# Mutating a minibinder against a Pseudovibrio chemotaxis protein

The target is a methyl-accepting chemotaxis protein from Pseudovibrio, or possibly one domain of it. The binder is a 75-residue minibinder with three helices.

Target sequence: MTDTGKEKCAHTSLRNEVDQLRLSSNHLKNLMYSMSVVMSERMEHTQEYEALLTLFDTVRNQVENVETSANAISEFVEICAPEAPASK

Starting binder sequence: MSISGLSLKELEKALEEVFKILKKRLKNLTPKEAKALKKHISDYLGEDIDDDIDDEELFEIFFKITMKLFRRVLQ

Structure prediction before any mutation:
């Protein structure tokens, strides 16, 4: 008996998790961007503001690192999709 | 000693402190600012935000969702 059903179910679950991660990452970046715009309008020209922007940039960079990893996993999952028992 | 050198746990705590500061400084959101925040909250929830929500409550919802997403994405 083959595990094709289990393999296909695991592939779909991984793809769904990657899609959820991408969506959550996009929401997080959008929310933080909206707040950074409000901050720039209200808190401009203070050293406190510059520190807050650096914090937001640091978080955005970490989110983008996660997105890069998620995209690599998604690409790997698509390449390894079970259509044939062997690849080269 | 830069902010960019922080662990994810330290970033979470710093972000929480930033939101406390912002809540105090941003009490009177303009309609444009409130609309922008509501748009992204609504996009996340899949539902419209109550038009008569006050600014402090809106900011609290914004903060809670942002921290939930931070933990989901980065932790």
């Amino acid at each position: 008996m083959t595990d094709t059903g289990k393999e296909k179910c695991a592939h779909t679950s991984l793809r769904n998790e990657v899609d959820q991660l991408r969506l959550s990452s996009n929401h997080l970046k959008n929310l933080m961007y909206s707040m950074s715009v409000v901050m720039s309008e209200r808190m401009e020209h203070t050293q406190e503001y510059e520190a807050l922007l650096t914090l937001f940039d640091t978080v955005r960079n970490q989110v983008e690192n996660v997105e890069t990893s998620a995209n690599a996993i998604s690409e790997f999952v698509e390449i390894c999709a079970p259509e044939a028992p062997a690849s080269k | 000693m830069s902010i960019s050198g922080l662990s994810l746990k330290e970033l979470e705590k710093a972000l929480e402190e930033v939101f406390k500061i912002l809540k105090k400084r941003l009490k009177n959101l303009t309609p444009k600012e409130a609309k922008a925040l509501k748009k992204h909250i609504s996009d996340y929830l899949g539902e419209d935000i109550d038009d008569d929500i006050d600014d402090e409550e809106l900011f609290e919802i914004f903060f809670k969702i942002t921290m939930k997403l931070f933990r989901r994405v980065l932790q």

The site is mostly helical. One stretch of the target presents Leu21, Leu28, Leu31, Met35, Val38 and Met39, and another presents Leu52, Leu55, Phe56, Val59 and Val63. Between these stretches in the sequence lie the charged Glu41, Arg42 and Glu48.

All structures and binding outcomes here are computed predictions, not measurements. Each variant is built from and compared with the template, the best design up to that point. The starting binder is the first template.

## A36I + L69E

With A36I + L69E, predicted affinity is lower, and the template stays. On binder helix 2, Ile36 reaches target Ser34 and Val37, where alanine only grazed Ser34. On helix 3, Leu69 lies against target Ser24, His27 and Leu28; glutamate hydrogen-bonds to Ser24 but loses Leu28. A charge beside this hydrophobic patch may cost more than the hydrogen bond repays, though the two mutations are not separated.

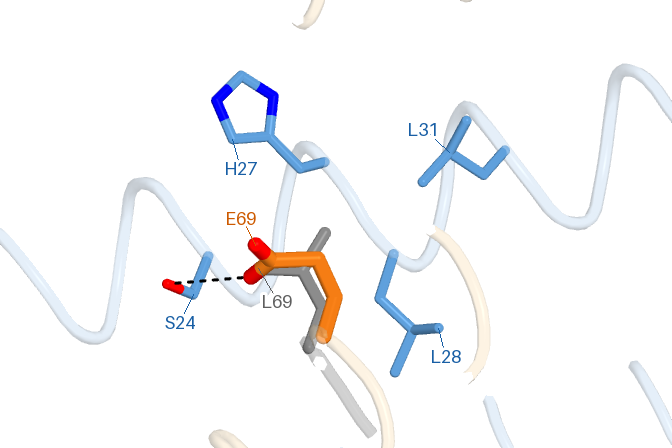
L69E near target Ser24, His27, Leu28 and Leu31, with the old side chain gray, the new one orange and the target's residues blue. Throughout, dashed lines are the polar contacts of just the one model drawn; only those that persist from model to model count as bonds in the text.

## L8F + T30S

L8F + T30S is predicted to destabilize the complex and is dropped. Binder Leu8, on helix 1, brushes target Gln62, while phenylalanine finds no consistent partner. In the loop after that helix, serine is as marginal to target Arg42 as Thr30 was. Such small contact changes do not explain the loss.

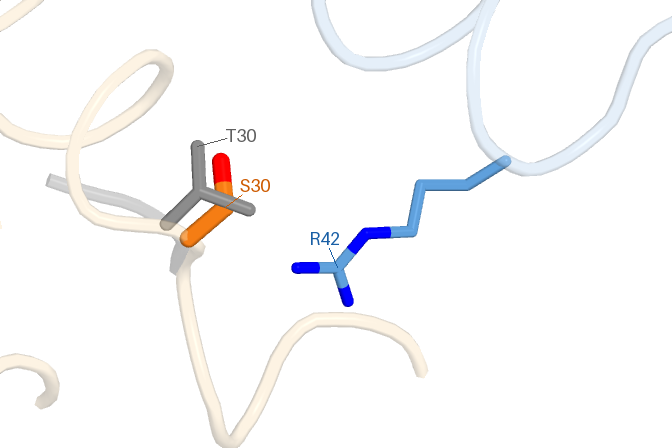
T30S beside target Arg42.

## E33L + V73A

Predicted affinity is far lower for E33L + V73A, which is discarded. The variant cannot be placed reliably on the target, so only the template's contacts offer clues. Binder Glu33, on helix 2, forms a salt bridge with target Arg42, which leucine cannot do. Binder Val73, on helix 3, nestles among target Leu21, Ser24, Ser25, Leu28 and Val66, a space alanine would probably underfill. Either change could be responsible.

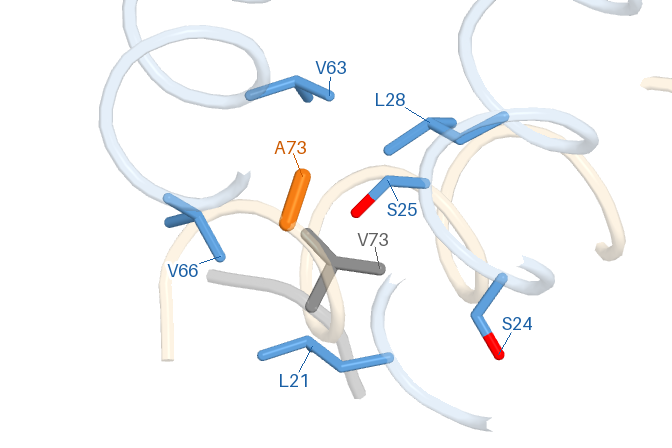
V73A, with the variant overlaid on the template's pose, among target Leu21, Ser24, Ser25, Leu28, Val63 and Val66.

## A14Q + F19N

A14Q + F19N lowers predicted affinity and is not kept. Both positions are on binder helix 1. Gln14 retains alanine's contact with target Leu55, while Asn19 gives up phenylalanine's faint contacts with target Met35 and Phe56. Both new side chains are polar, which may suit this greasy surface poorly, and asparagine also tends to weaken helices.

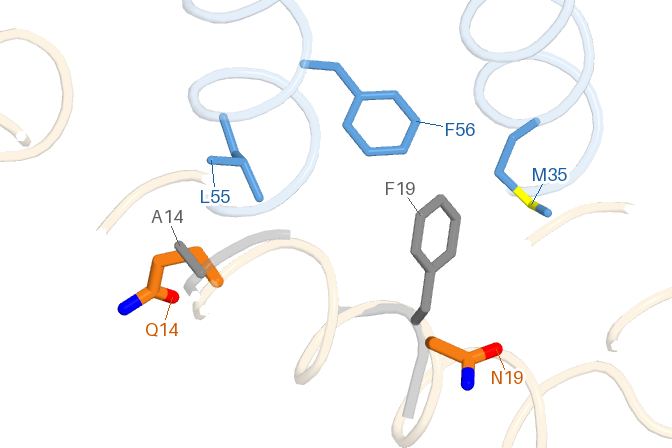
A14Q and F19N with target Met35, Leu55 and Phe56.

## L26H + D43L

Predicted affinity is about the same with L26H + D43L, so the template stands. Binder Leu26, in the loop after helix 1, rests on target Val38 and Arg42. Histidine loses Val38 but adds a hydrogen bond to Arg42, possibly an even trade. On binder helix 2, position 43 only skims target His27, whether it is aspartate or leucine.

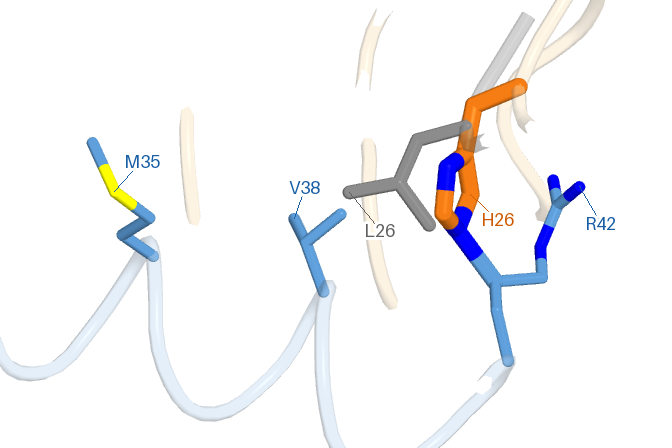
L26H near target Met35, Val38 and Arg42.

## N28M + F59I

The N28M + F59I variant has lower predicted affinity and is set aside. Binder loop residue 28 hydrogen-bonds to target Arg42 through its backbone, so methionine keeps that bond. On helix 3, Phe59 reaches target Met35 but the shorter isoleucine does not, and binder Leu37 also loses target Ser34 and Met35. Thinner coverage of Met35 is a plausible cause.

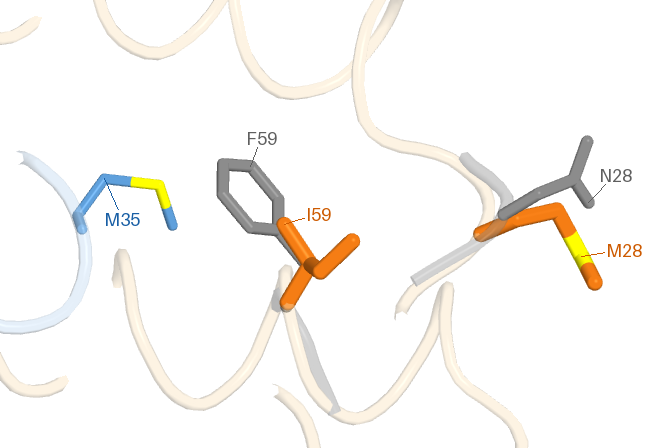
N28M and F59I, shown with target Met35.

## I21T + F62L

I21T + F62L is predicted to destabilize the complex severely and is rejected. Binder position 21, on helix 1, stays at the fringe near target Glu48. On helix 3, Leu62 still meets target Leu31 and Met35, as phenylalanine did, but binder Leu37 and Phe59 both lose Met35. The aromatic ring may help organize its neighbors, although an effect of threonine on helix 1 cannot be excluded.

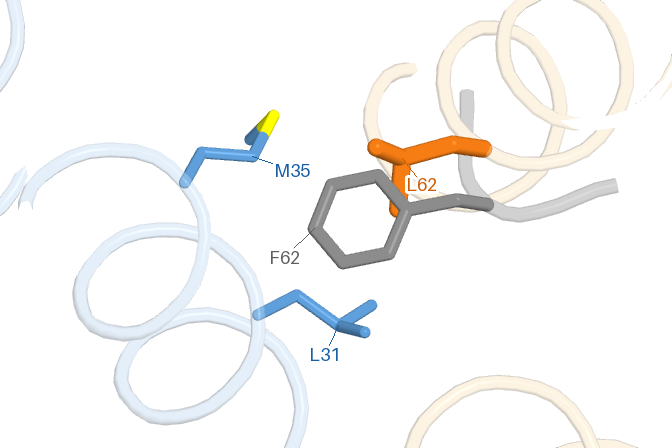
F62L against target Leu31 and Met35.

## L22V + E33N

For L22V + E33N, predicted affinity is much lower, and the template is retained. On binder helix 1, the smaller Val22 keeps leucine's contacts with target Met35 and Met39. Asn33 still touches target Val38, but trades the salt bridge to Arg42 for a hydrogen bond to Glu41. Relieving the like-charge approach to Glu41 might seem helpful, yet the lost bridge may matter more. Valine could also fill its space less well.

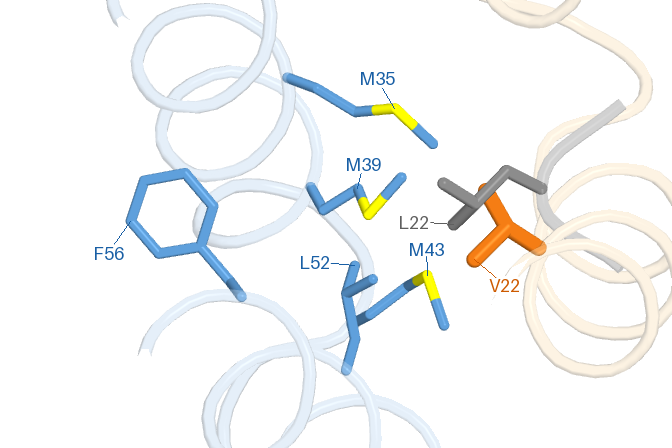
L22V among target Met35, Met39, Met43, Leu52 and Phe56.

## L26M + E33D

L26M + E33D gives far lower predicted affinity and goes no further. No dependable binding arrangement emerges, so the new contacts are unknown. Binder Leu26 and Glu33 both engage target Val38 and Arg42 in the template. Aspartate preserves the charge but is one carbon shorter. Since the variant with histidine at 26 held level, reduced reach at 33 is the likelier explanation, though unproven.

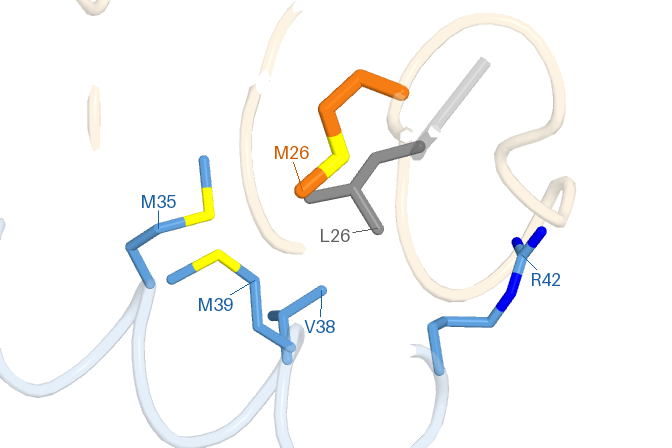
L26M near target Met35, Val38, Met39 and Arg42.

## L11Q + D43L

L11Q + D43L leaves predicted affinity essentially unchanged and is not adopted. Binder Leu11, on helix 1, leans on target Thr58; glutamine instead touches Leu55 and hydrogen-bonds to Gln62. This spot seems to accept a polar side chain that finds a partner. Binder Leu43 again has little to do with target His27.

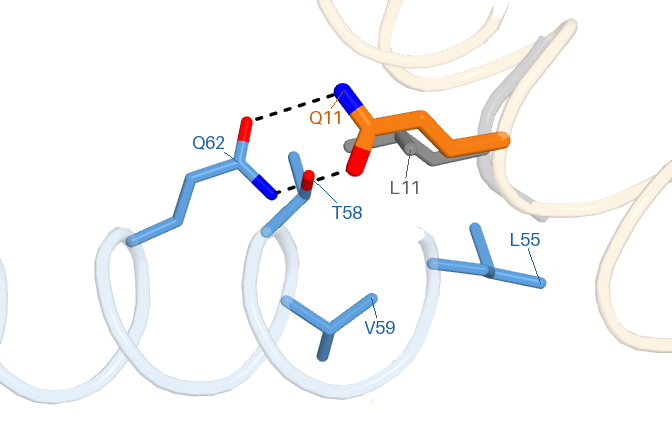
L11Q with target Leu55, Thr58, Val59 and Gln62.

## A14I + H40F

A large destabilization of the complex is predicted for A14I + H40F, so the template remains. The variant's position on the target is too uncertain to read. In the template, binder Ala14 sits against target Leu55, while His40, on helix 2, touches Asn30 and Leu31 and hydrogen-bonds to Ser34. Phenylalanine cannot make that bond, and either larger side chain might crowd the interface.

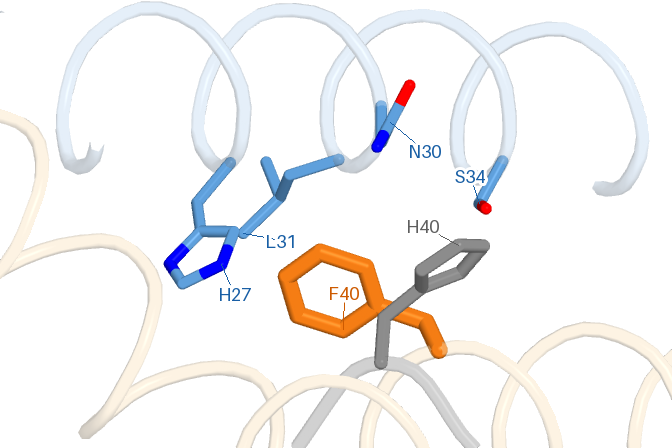
H40F near target His27, Asn30, Leu31 and Ser34.

## R25N + A36N

Predicted affinity is sharply lower with R25N + A36N, and neither mutation is kept. Binder Arg25, at the end of helix 1, lies along target Met43 and forms a salt bridge with Glu48. Asparagine keeps Met43 but lacks the length and charge for the bridge. Asn36, like alanine, scarcely reaches target Ser34. The missing bridge is the clearest suspect, though asparagine in two helices may add to the cost.

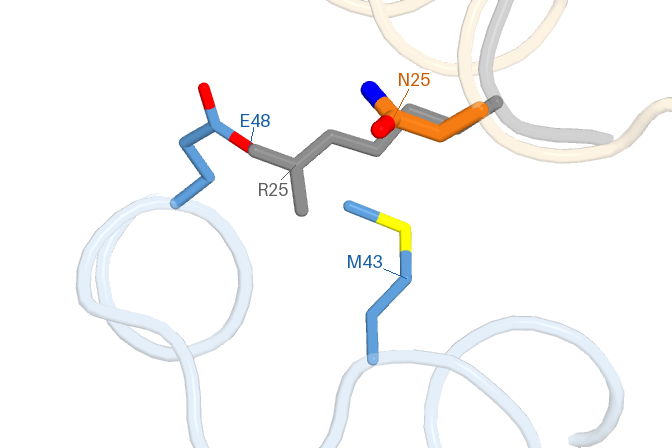
R25N with target Met43 and Glu48.

## I3L + A36I

Predicted affinity is far higher with I3L + A36I, and this variant becomes the template. In the binder's N-terminal loop, Ile3 touches only target Thr54, whereas leucine spreads across Thr54, Leu55 and Thr58. Ile36 makes firmer contact with target Ser34 than alanine did, while binder His40 loses its hydrogen bond to that serine.

Broader nonpolar contact probably explains the gain, but neither mutation is tested alone. A36I also appeared alongside L69E with the opposite outcome, a reminder that a paired result cannot be pinned on one member.

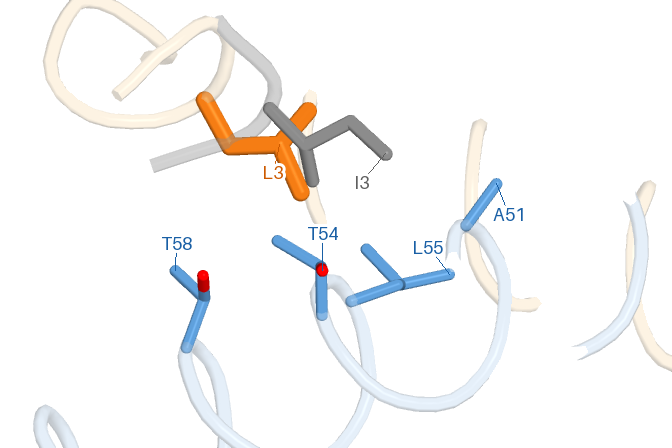
I3L with target Ala51, Thr54, Leu55 and Thr58.

## L22Y + T66G

L22Y + T66G is predicted to destabilize the complex greatly and is discarded. Binder Leu22 fits among target Met35, Met39 and Leu52. Tyrosine gains Met43 and a hydrogen bond to the Glu48 backbone, but leaves Met35. On helix 3, Gly66 remains peripheral to target Leu28 and Leu31, as threonine was. The ring may fit poorly, or glycine may loosen the helix.

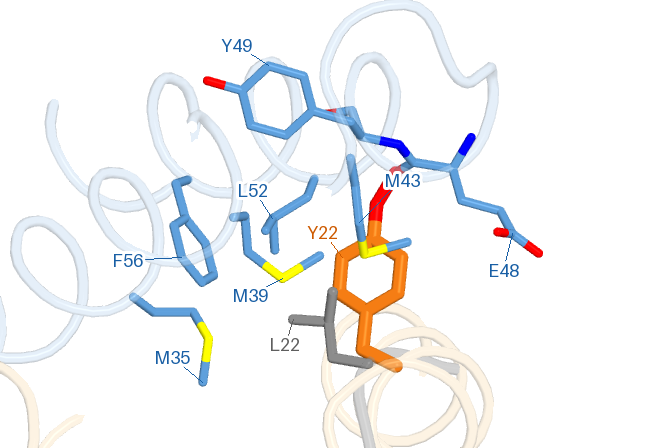
L22Y among target Met35, Met39, Met43, Glu48, Tyr49, Leu52 and Phe56.

## K27Y + H40S

K27Y + H40S has little effect on predicted affinity, and the template is unchanged. Binder loop residue 27 hydrogen-bonds to target Arg42 through its backbone, as either lysine or tyrosine. Ser40 keeps target Leu31 and loses Asn30. Histidine thus appears dispensable in this template, suggesting that the earlier loss involved added bulk at 40 or 14.

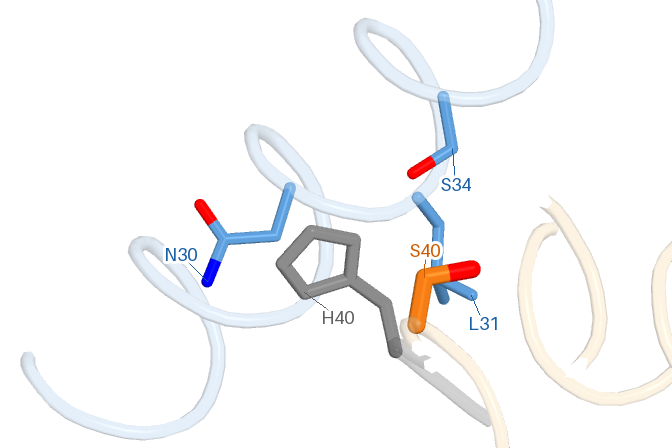
H40S near target Asn30, Leu31 and Ser34.

## V18A + F70Y

V18A + F70Y is predicted to stabilize the complex, and both mutations pass into the new template. On binder helix 1, Val18 presses against target Leu52 and Leu55, which alanine only just reaches. On helix 3, Tyr70 keeps phenylalanine's contact with target Val59. The contacts do not explain the gain. Alanine may favor the helix or ease crowding, but the tyrosine could equally be responsible.

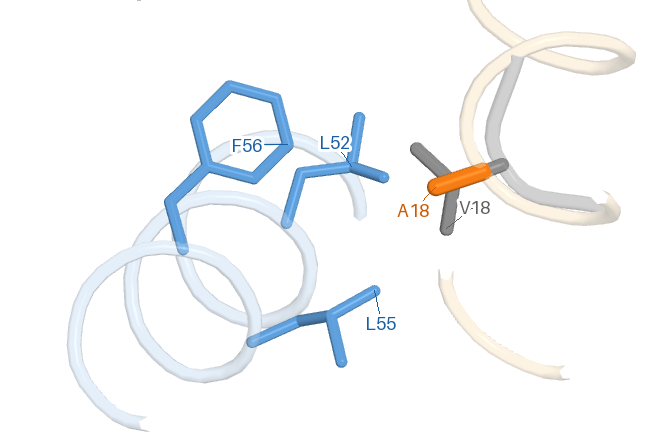
V18A facing target Leu52, Leu55 and Phe56.

## K27Q + I36S

With K27Q + I36S, predicted affinity holds roughly steady, so the template keeps Lys27 and Ile36. Binder Gln27 preserves the backbone hydrogen bond to target Arg42. Ser36 gives up isoleucine's contact with target Val38 and only grazes Ser34. That this costs so little hints that Leu3 supplied more of the earlier gain, although the template has changed since.

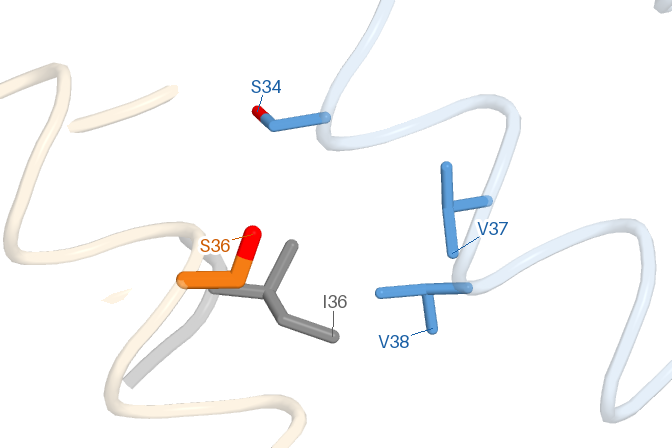
I36S near target Ser34, Val37 and Val38.

## K27R + D43V

The complex is predicted to be about as stable with K27R + D43V, and neither mutation is carried forward. Binder Arg27 makes the same backbone hydrogen bond to target Arg42, and Val43 is as remote from target His27 as aspartate. Neither side chain seems to contribute much to the interface.

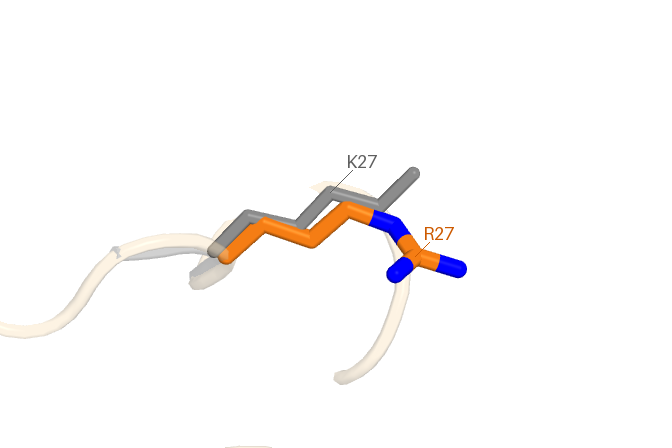
K27R, with no target residue close enough to be drawn.

## L3F + T66V

L3F + T66V yields similar predicted affinity, leaving the template in place. Binder Leu3 covers target Leu55 and Thr58 in this template, and phenylalanine adds Thr54. Val66 settles against target Leu31, which threonine only brushed. The extra nonpolar contact brings no evident benefit, perhaps because these areas are already adequately covered.

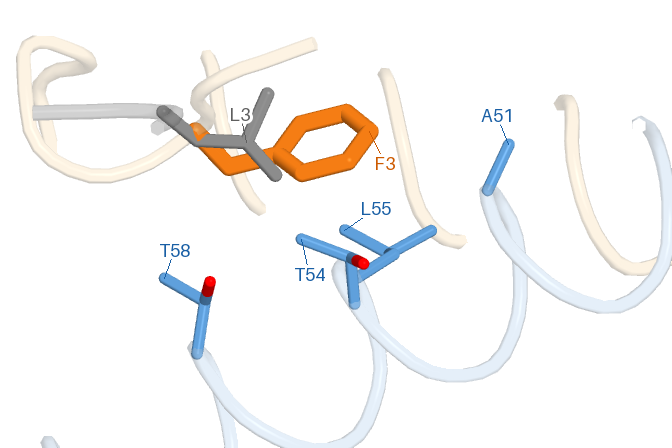
L3F with target Ala51, Thr54, Leu55 and Thr58.

## The final design

The best design carries I3L + V18A + A36I + F70Y. Its predicted affinity is far higher than that of the starting binder, and its interface is modelled with confidence.

Final binder sequence: MSLSGLSLKELEKALEEAFKILKKRLKNLTPKEAKILKKHISDYLGEDIDDDIDDEELFEIFFKITMKLYRRVLQ

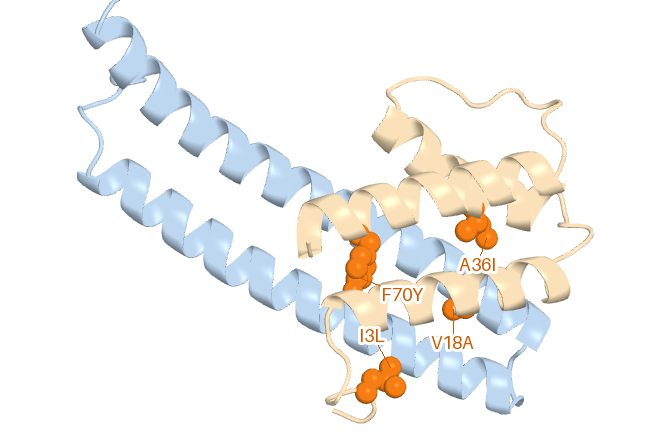
The whole final complex, with the target pale blue, the binder pale orange and the side chains that differ from the start as orange spheres.

## What this target wants from a binder

Because mutations come in pairs, these preferences are inferences. The predictions favor a broad hydrophobic face. Binder Leu22, Leu37, Phe59 and Phe62 surround target Met35, while Leu69 and Val73 cover the patch around target Leu21, Ser24 and Leu28. Leucine or phenylalanine at binder position 3 suits target Leu55 and Thr58. The best design also pairs a small Ala18, facing target Leu52 and Leu55, with Tyr70 against target Val59.

The predictions also favor long charged side chains at two places: binder Arg25 for target Glu48 and binder Glu33 for target Arg42. Every variant that alters either has far lower predicted affinity. Binder positions 27 and 43 look permissive, as do glutamine at 11, histidine at 26 and serine at 36 or 40.

On this evidence, the changes to avoid are shortening or neutralizing the salt-bridge residues, shrinking Phe59, Phe62 or Val73, resizing Leu22 and placing a charge at 69. Added bulk at 14 or 40 and helix-weakening residues also call for caution.